The target is a DUF5666 domain-containing protein from Chromobacteriaceae.

Target sequence (residues written without a prefix): MKHLKQASLLAIAMFAFCHAAWAAKPIEVGEDGETRIVLSGTVVGPVQSGSKADGTFFKAFHLKLAQALRFDDGGSCGEQELRSLPLNQGDMARYQGKRIQVRAKVFCQENRTGSYHLSDIEVL

Starting antibody Fv (heavy chain H: and light chain L:, each numbered sequentially): VH: QVQLQQWGAGLLKPSETLSLTCAVYGGSFRGGAYSWIRQPPGKGLEWIGEIFSSGSTNYNPSLKSRVTMSVDTSKNQFSLKVSSVTAADTAVYFCARPGDDEPTMGVWGKGTTVTVSS VL: QSVLTQPPSASGTPGQRVSISCSGSSSNDGDDSVWWYQQLPGTAPKLLIFVNNERPSGVPDRFSGSKSGTSASLAISGLRSEDEADYYCAASDDSLPMKVFGTGTKVTVL

All structures and outcomes described here are computed predictions, and none has been measured in an experiment.

## Round 1

Q: H:Pro103, in CDR-H3, rests against target Val47. What does H:P103S do?

A: It scores below the starting design, which remains the template. The variant has no reliably predicted pose, but small, polar serine may be a poor partner for valine.

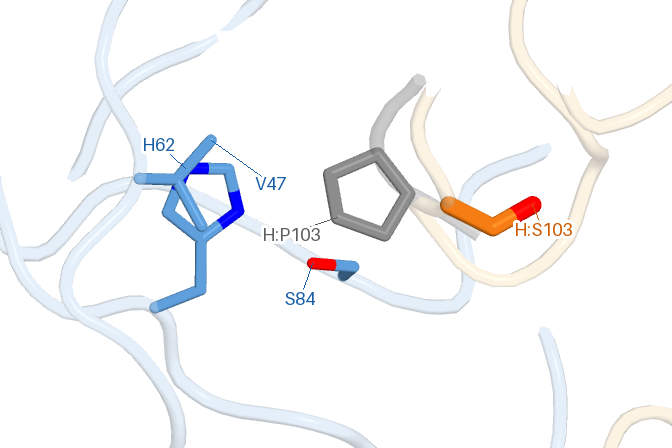
H:P103S overlaid on the template's pose, with the old side chain gray, the new one orange, and target Val47, His62 and Ser84 blue. Here and below, any dashes link polar atoms that lie close in one sampled model; the text goes by what most predictions agree on, which may be fewer bonds.

## Round 2

Q: L:Asp32 in CDR-L1 and L:Asp94 in CDR-L3 both form salt bridges with target Lys59, and L:Asp94 also lies against Phe57. How does L:D32G + L:D94L fare?

A: The modelled interaction gets weaker, and the pair is dropped. The new contacts are uncertain. Removing both negative charges beside Lys59 is a likely cause, though the substitutions cannot be judged separately.

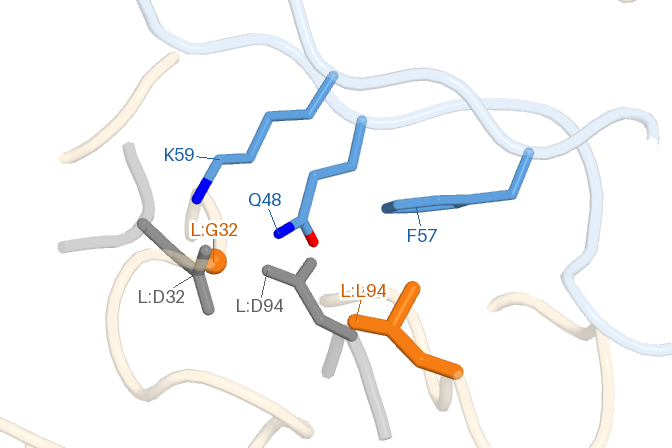
L:D32G + L:D94L with target Gln48, Phe57 and Lys59.

## Round 3

Q: L:Val51, in CDR-L2, sits against target Val44 and Gly45. What follows from L:V51Q?

A: The substitution is computed to be unfavorable, so valine stays. No dependable pose emerges, but glutamine is longer and more polar, and probably suits this small nonpolar patch less well.

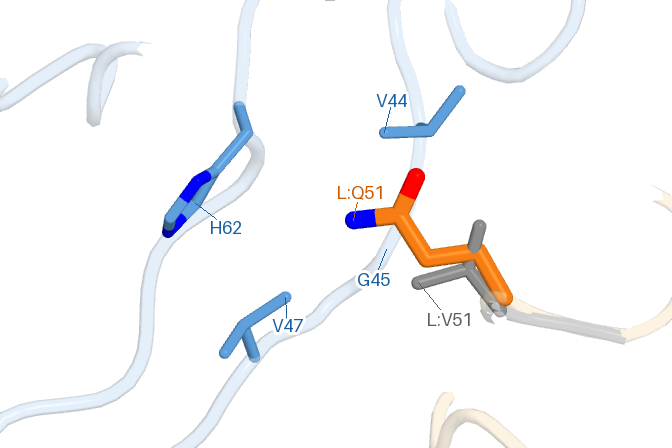
L:V51Q overlaid on the template's pose near target Val44, Gly45 and Val47.

## Round 4

Q: L:Asp32 pairs with target Lys59, while its neighbor L:Ser33 hydrogen-bonds to the backbone of Pro46. What happens with L:D32R + L:S33T?

A: The variant is inferior by the score and is set aside. Its placement is unresolved. Arginine would be expected to repel Lys59, and threonine's extra methyl group could also crowd the target backbone.

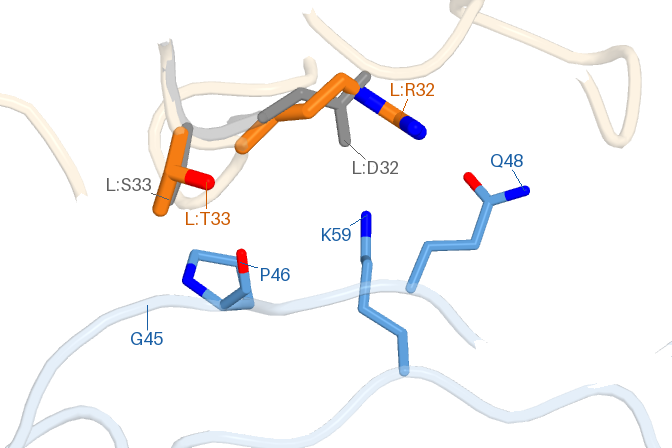
L:D32R + L:S33T overlaid on the template's pose near target Gly45, Pro46 and Lys59.

## Round 5

Q: H:Arg30, in CDR-H1, leans on target Gln80. How does H:R30G compare?

A: It scores below the template, so arginine is retained. The complex cannot be modelled with confidence. Glycine leaves no side chain to meet Gln80 and may also loosen the loop.

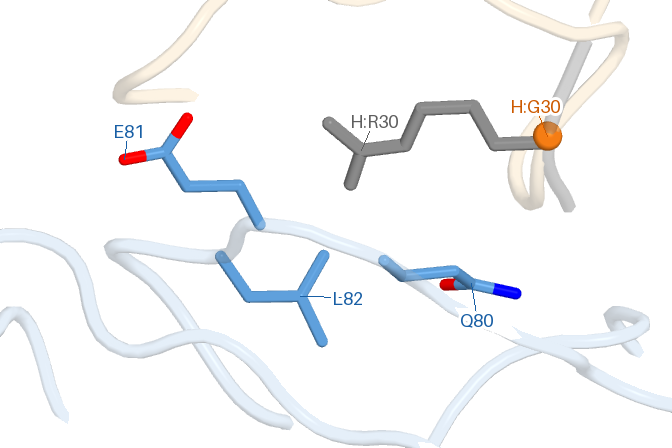
H:R30G overlaid on the template's pose near target Gln80, Glu81 and Leu82.

## Round 6

Q: L:Pro97, in CDR-L3, has no consistent contact with the target. What does L:P97D do?

A: The modelled interaction gets much stronger, and this variant becomes the template. L:Asp97 nestles against target Ser51 and Lys52, hydrogen-bonding to Ser51 and to the backbone of Lys52 and Ala53. Nearby, L:Lys99 gains a hydrogen bond to Gln48. Lys52 and Ala53 begin a short helix, where exposed backbone NH groups typically welcome a carboxylate. Aspartate probably caps that helix, which proline's side chain cannot do.

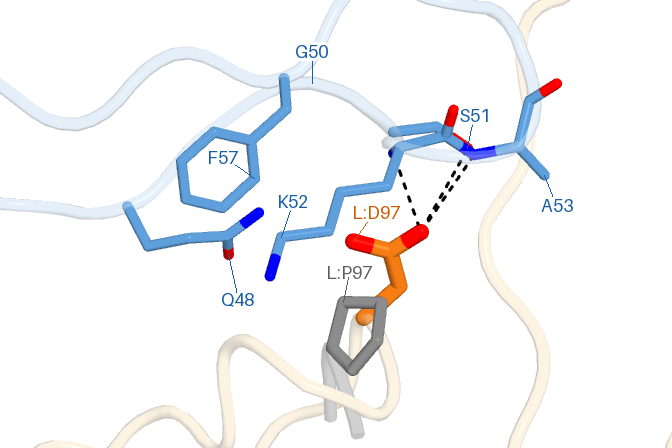
L:P97D with target Gln48, Ser51, Lys52 and Ala53.

## Round 7

Q: L:Ser33 now hydrogen-bonds to the backbone of target Gly45 and Pro46, and L:Val51 covers Val44 and Gly45. What comes of L:S33F + L:V51I?

A: The pair scores far below the template and is discarded. No clear pose is available. Phenylalanine lacks serine's hydroxyl, and two larger side chains may overcrowd this close approach to the target backbone.

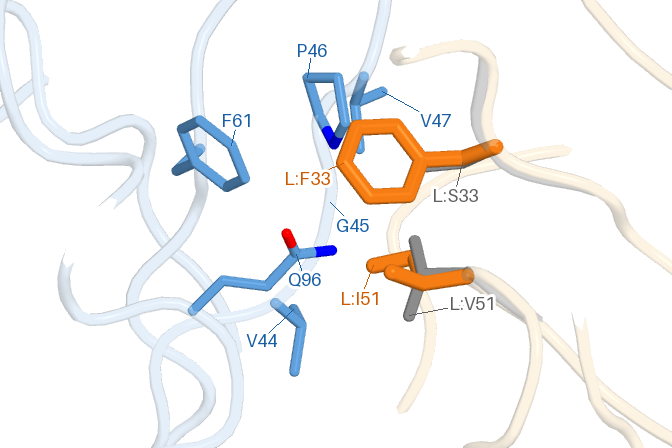
L:S33F + L:V51I overlaid on the template's pose near target Val44, Gly45 and Pro46.

## Round 8

Q: H:Glu50 in CDR-H2 has no regular target partner, L:Ser33 bonds to the Gly45 and Pro46 backbone, and L:Ser95 in CDR-L3 grazes Lys52. How does H:E50D + L:S33T + L:S95P fare?

A: It is computed to be highly unfavorable, leaving the template unchanged. With the geometry uncertain, no single cause can be assigned. Threonine might disturb the backbone hydrogen bonds, or proline might reshape the loop carrying L:Asp94 and L:Asp97.

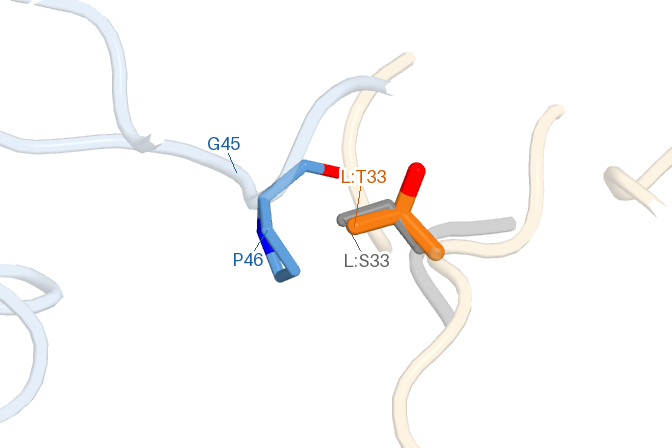
L:S33T overlaid on the template's pose near target Gly45 and Pro46.

## Round 9

Q: H:Ser54 in CDR-H2 brushes target Glu110, H:Pro103 contacts Val47 and His62, and L:Asp31 in CDR-L1 forms a salt bridge with Lys59. What is the effect of H:S54T + H:P103G + L:D31S?

A: The variant scores above the template, and all three substitutions carry forward. H:Thr54 lightly touches Glu110, Asn111 and Arg112, while L:Ser31 hydrogen-bonds to Lys59. H:Gly103 makes no lasting contact, and L:Ser57 loses its hydrogen bond to Arg83. These contacts do not explain the gain, but proline at H:103 is evidently dispensable in this combination.

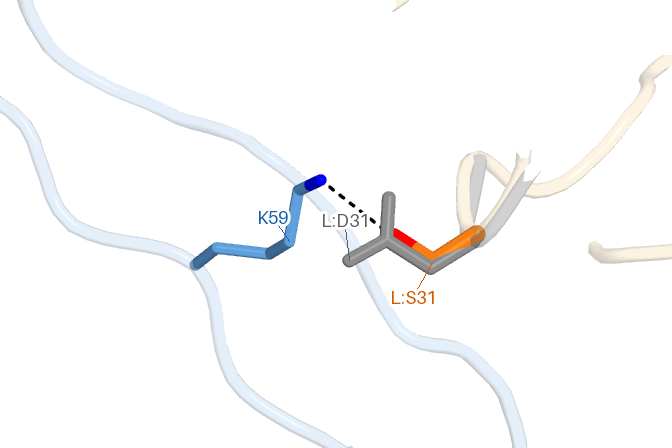
L:D31S with target Lys59.

## Round 10

Q: H:Gly32 in CDR-H1 just reaches target Thr113. In CDR-H2, H:Phe52 lies on Gly50 and H:Ser56 hydrogen-bonds to Asp54. What happens with H:G32L + H:F52T + H:S56H?

A: The modelled interaction gets much weaker, and the template stands. There is no trustworthy pose to inspect. Added bulk at H:32 or H:56, or loss of the aromatic ring at H:52, could each contribute.

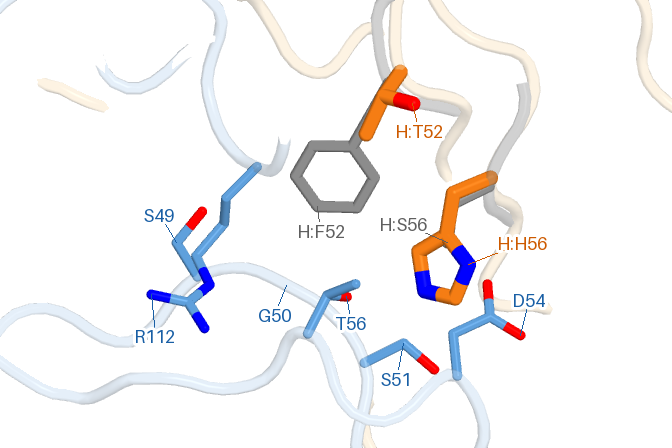
H:F52T + H:S56H overlaid on the template's pose near target Gly50, Asp54 and Arg112.

## Round 11

Q: L:Asp32 pairs with target Lys59, and L:Ser92 in CDR-L3 hydrogen-bonds to Gln48. L:Glu54 in CDR-L2 lies against Val44 and Lys64, forming a salt bridge with the latter. How does L:D32N + L:E54F + L:S92D compare?

A: It is inferior by the score and is not kept. L:Asn32 hydrogen-bonds to Lys59, L:Phe54 rests on Thr42 and Val44, and L:Asp92 touches Gln48 without the hydrogen bond.

Elsewhere, H:Thr57 gains a backbone hydrogen bond to Ser51, and L:Asp97 gains a salt bridge with Lys52 but loses its packing against Ser51. The bond from L:Ser31 to Lys59 and the contact between L:Asp94 and Phe57 also disappear. Reduced pairing with Lys59 plausibly contributes to the decline.

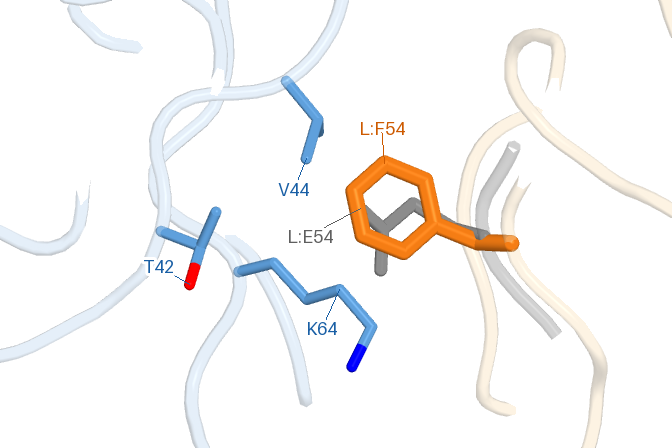
L:E54F with target Thr42, Val44 and Lys64.

## Round 12

Q: L:Asp29 in CDR-L1 makes no persistent target contact, while L:Glu54 touches Val44 and pairs with Lys64. What does L:D29I + L:E54Y do?

A: The pair is far superior by the score and joins the template. L:Tyr54 gives up the salt bridge but lies against both Val44 and Lys64, whereas phenylalanine in round 11 lacks the Lys64 contact. Its ring may suit the valine and lysine's hydrocarbon stem. L:Ile29 has no stable target partner but could influence loop shape, so neither substitution earns sole credit.

The heavy chain's contacts shift too. H:Phe52 trades Gly50 for Arg112 and Thr113, and H:Thr54 hydrogen-bonds to the Arg112 backbone. Hydrogen bonds from H:Ser56 to target Asp54 and from H:Asn58 to Ser51 are lost.

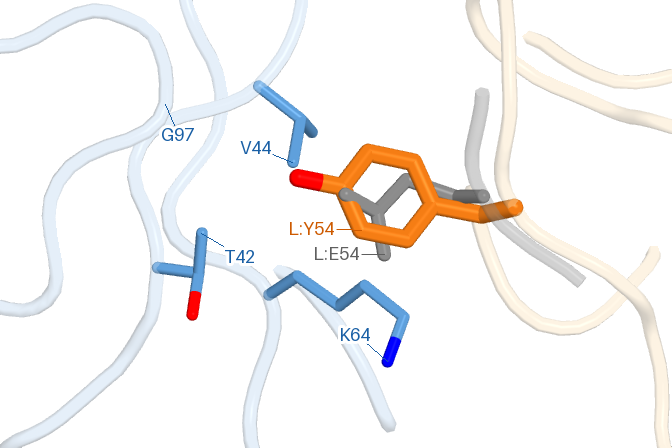
L:E54Y with target Thr42, Val44 and Lys64.

## Round 13

Q: L:Val51 still meets target Val44 and Gly45. What follows from L:V51A?

A: The modelled interaction gets weaker, so valine stays. L:Ala51 reaches Val44 but no longer Gly45. H:Glu50 gains a hydrogen bond to the Gly50 backbone and L:Tyr54 picks up Thr42, yet these apparently do not compensate. Alanine is probably too small to cover the patch.

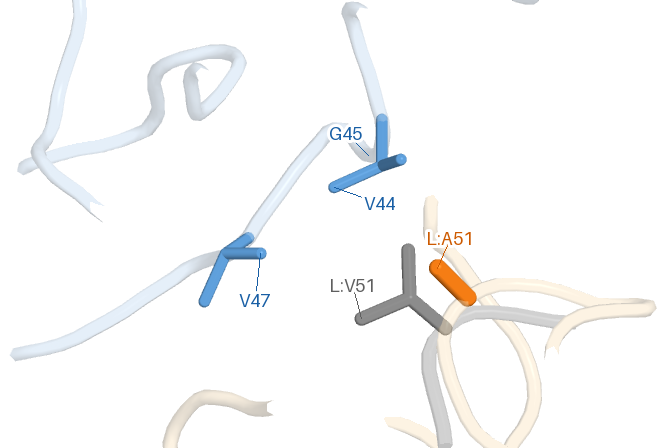
L:V51A with target Val44, Gly45 and Val47.

## Round 14

Q: H:Asp100 in CDR-H3 lies against target Arg83 and makes a backbone hydrogen bond to Ser84. L:Ser33 bonds to the Gly45 and Pro46 backbone, and L:Val51 covers Val44 and Gly45. How does H:D100Y + L:S33F + L:V51K fare?

A: It scores far below the template and is rejected. Its docking is uncertain. All three side chains grow, so crowding is plausible, as is a penalty for placing lysine's charge on a nonpolar patch.

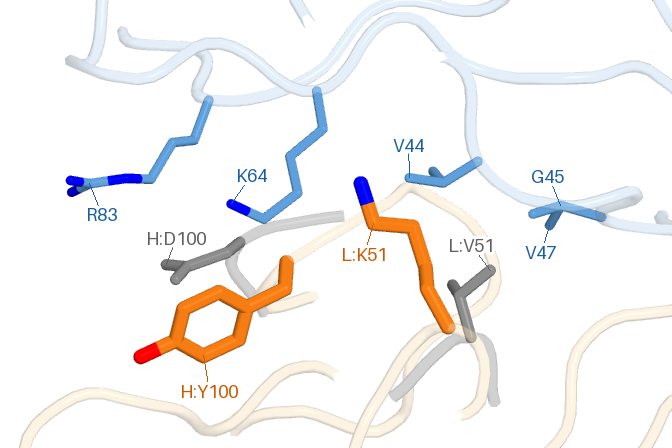
H:D100Y + L:V51K overlaid on the template's pose near target Val44, Gly45, Lys64 and Arg83.

## What the predictions favor

The best design is the round 12 template, which scores far above the start. It carries H:S54T + H:P103G + L:D29I + L:D31S + L:E54Y + L:P97D.

Final sequence: VH: QVQLQQWGAGLLKPSETLSLTCAVYGGSFRGGAYSWIRQPPGKGLEWIGEIFSTGSTNYNPSLKSRVTMSVDTSKNQFSLKVSSVTAADTAVYFCARPGDDEGTMGVWGKGTTVTVSS VL: QSVLTQPPSASGTPGQRVSISCSGSSSNIGSDSVWWYQQLPGTAPKLLIFVNNYRPSGVPDRFSGSKSGTSASLAISGLRSEDEADYYCAASDDSLDMKVFGTGTKVTVL

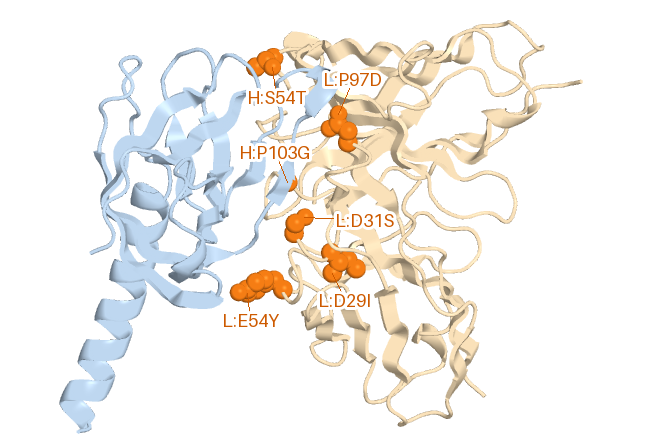
The whole final complex, with the target pale blue, the binder pale orange and side chains that differ from the start as orange spheres.

The predictions most clearly favor aspartate at L:97, accepting hydrogen bonds where the target's short helix begins. They also favor keeping the acidic L:Asp32 and L:Asp94 around Lys59, although neither is tested alone.

Along target Val44 to Val47, the preferred design offers a small hydroxyl at L:33, a compact nonpolar valine at L:51 and tryptophan at L:35. Tyrosine at L:54, introduced together with L:Ile29, spans Val44 and Lys64. On the heavy chain, H:Arg30 bonds to the Glu81 backbone, aromatic H:Phe52 and polar H:Thr54 meet the Arg112 loop, and H:Asp100 and H:Asp101 engage the surface formed by His62, Arg83 and Ser84.

The predictions argue against removing or reversing the charge at L:32, shrinking L:Val51 or making it polar, and stripping the side chain from H:30. Enlarging L:Ser33 is also best avoided, since every combination that does so scores below its template.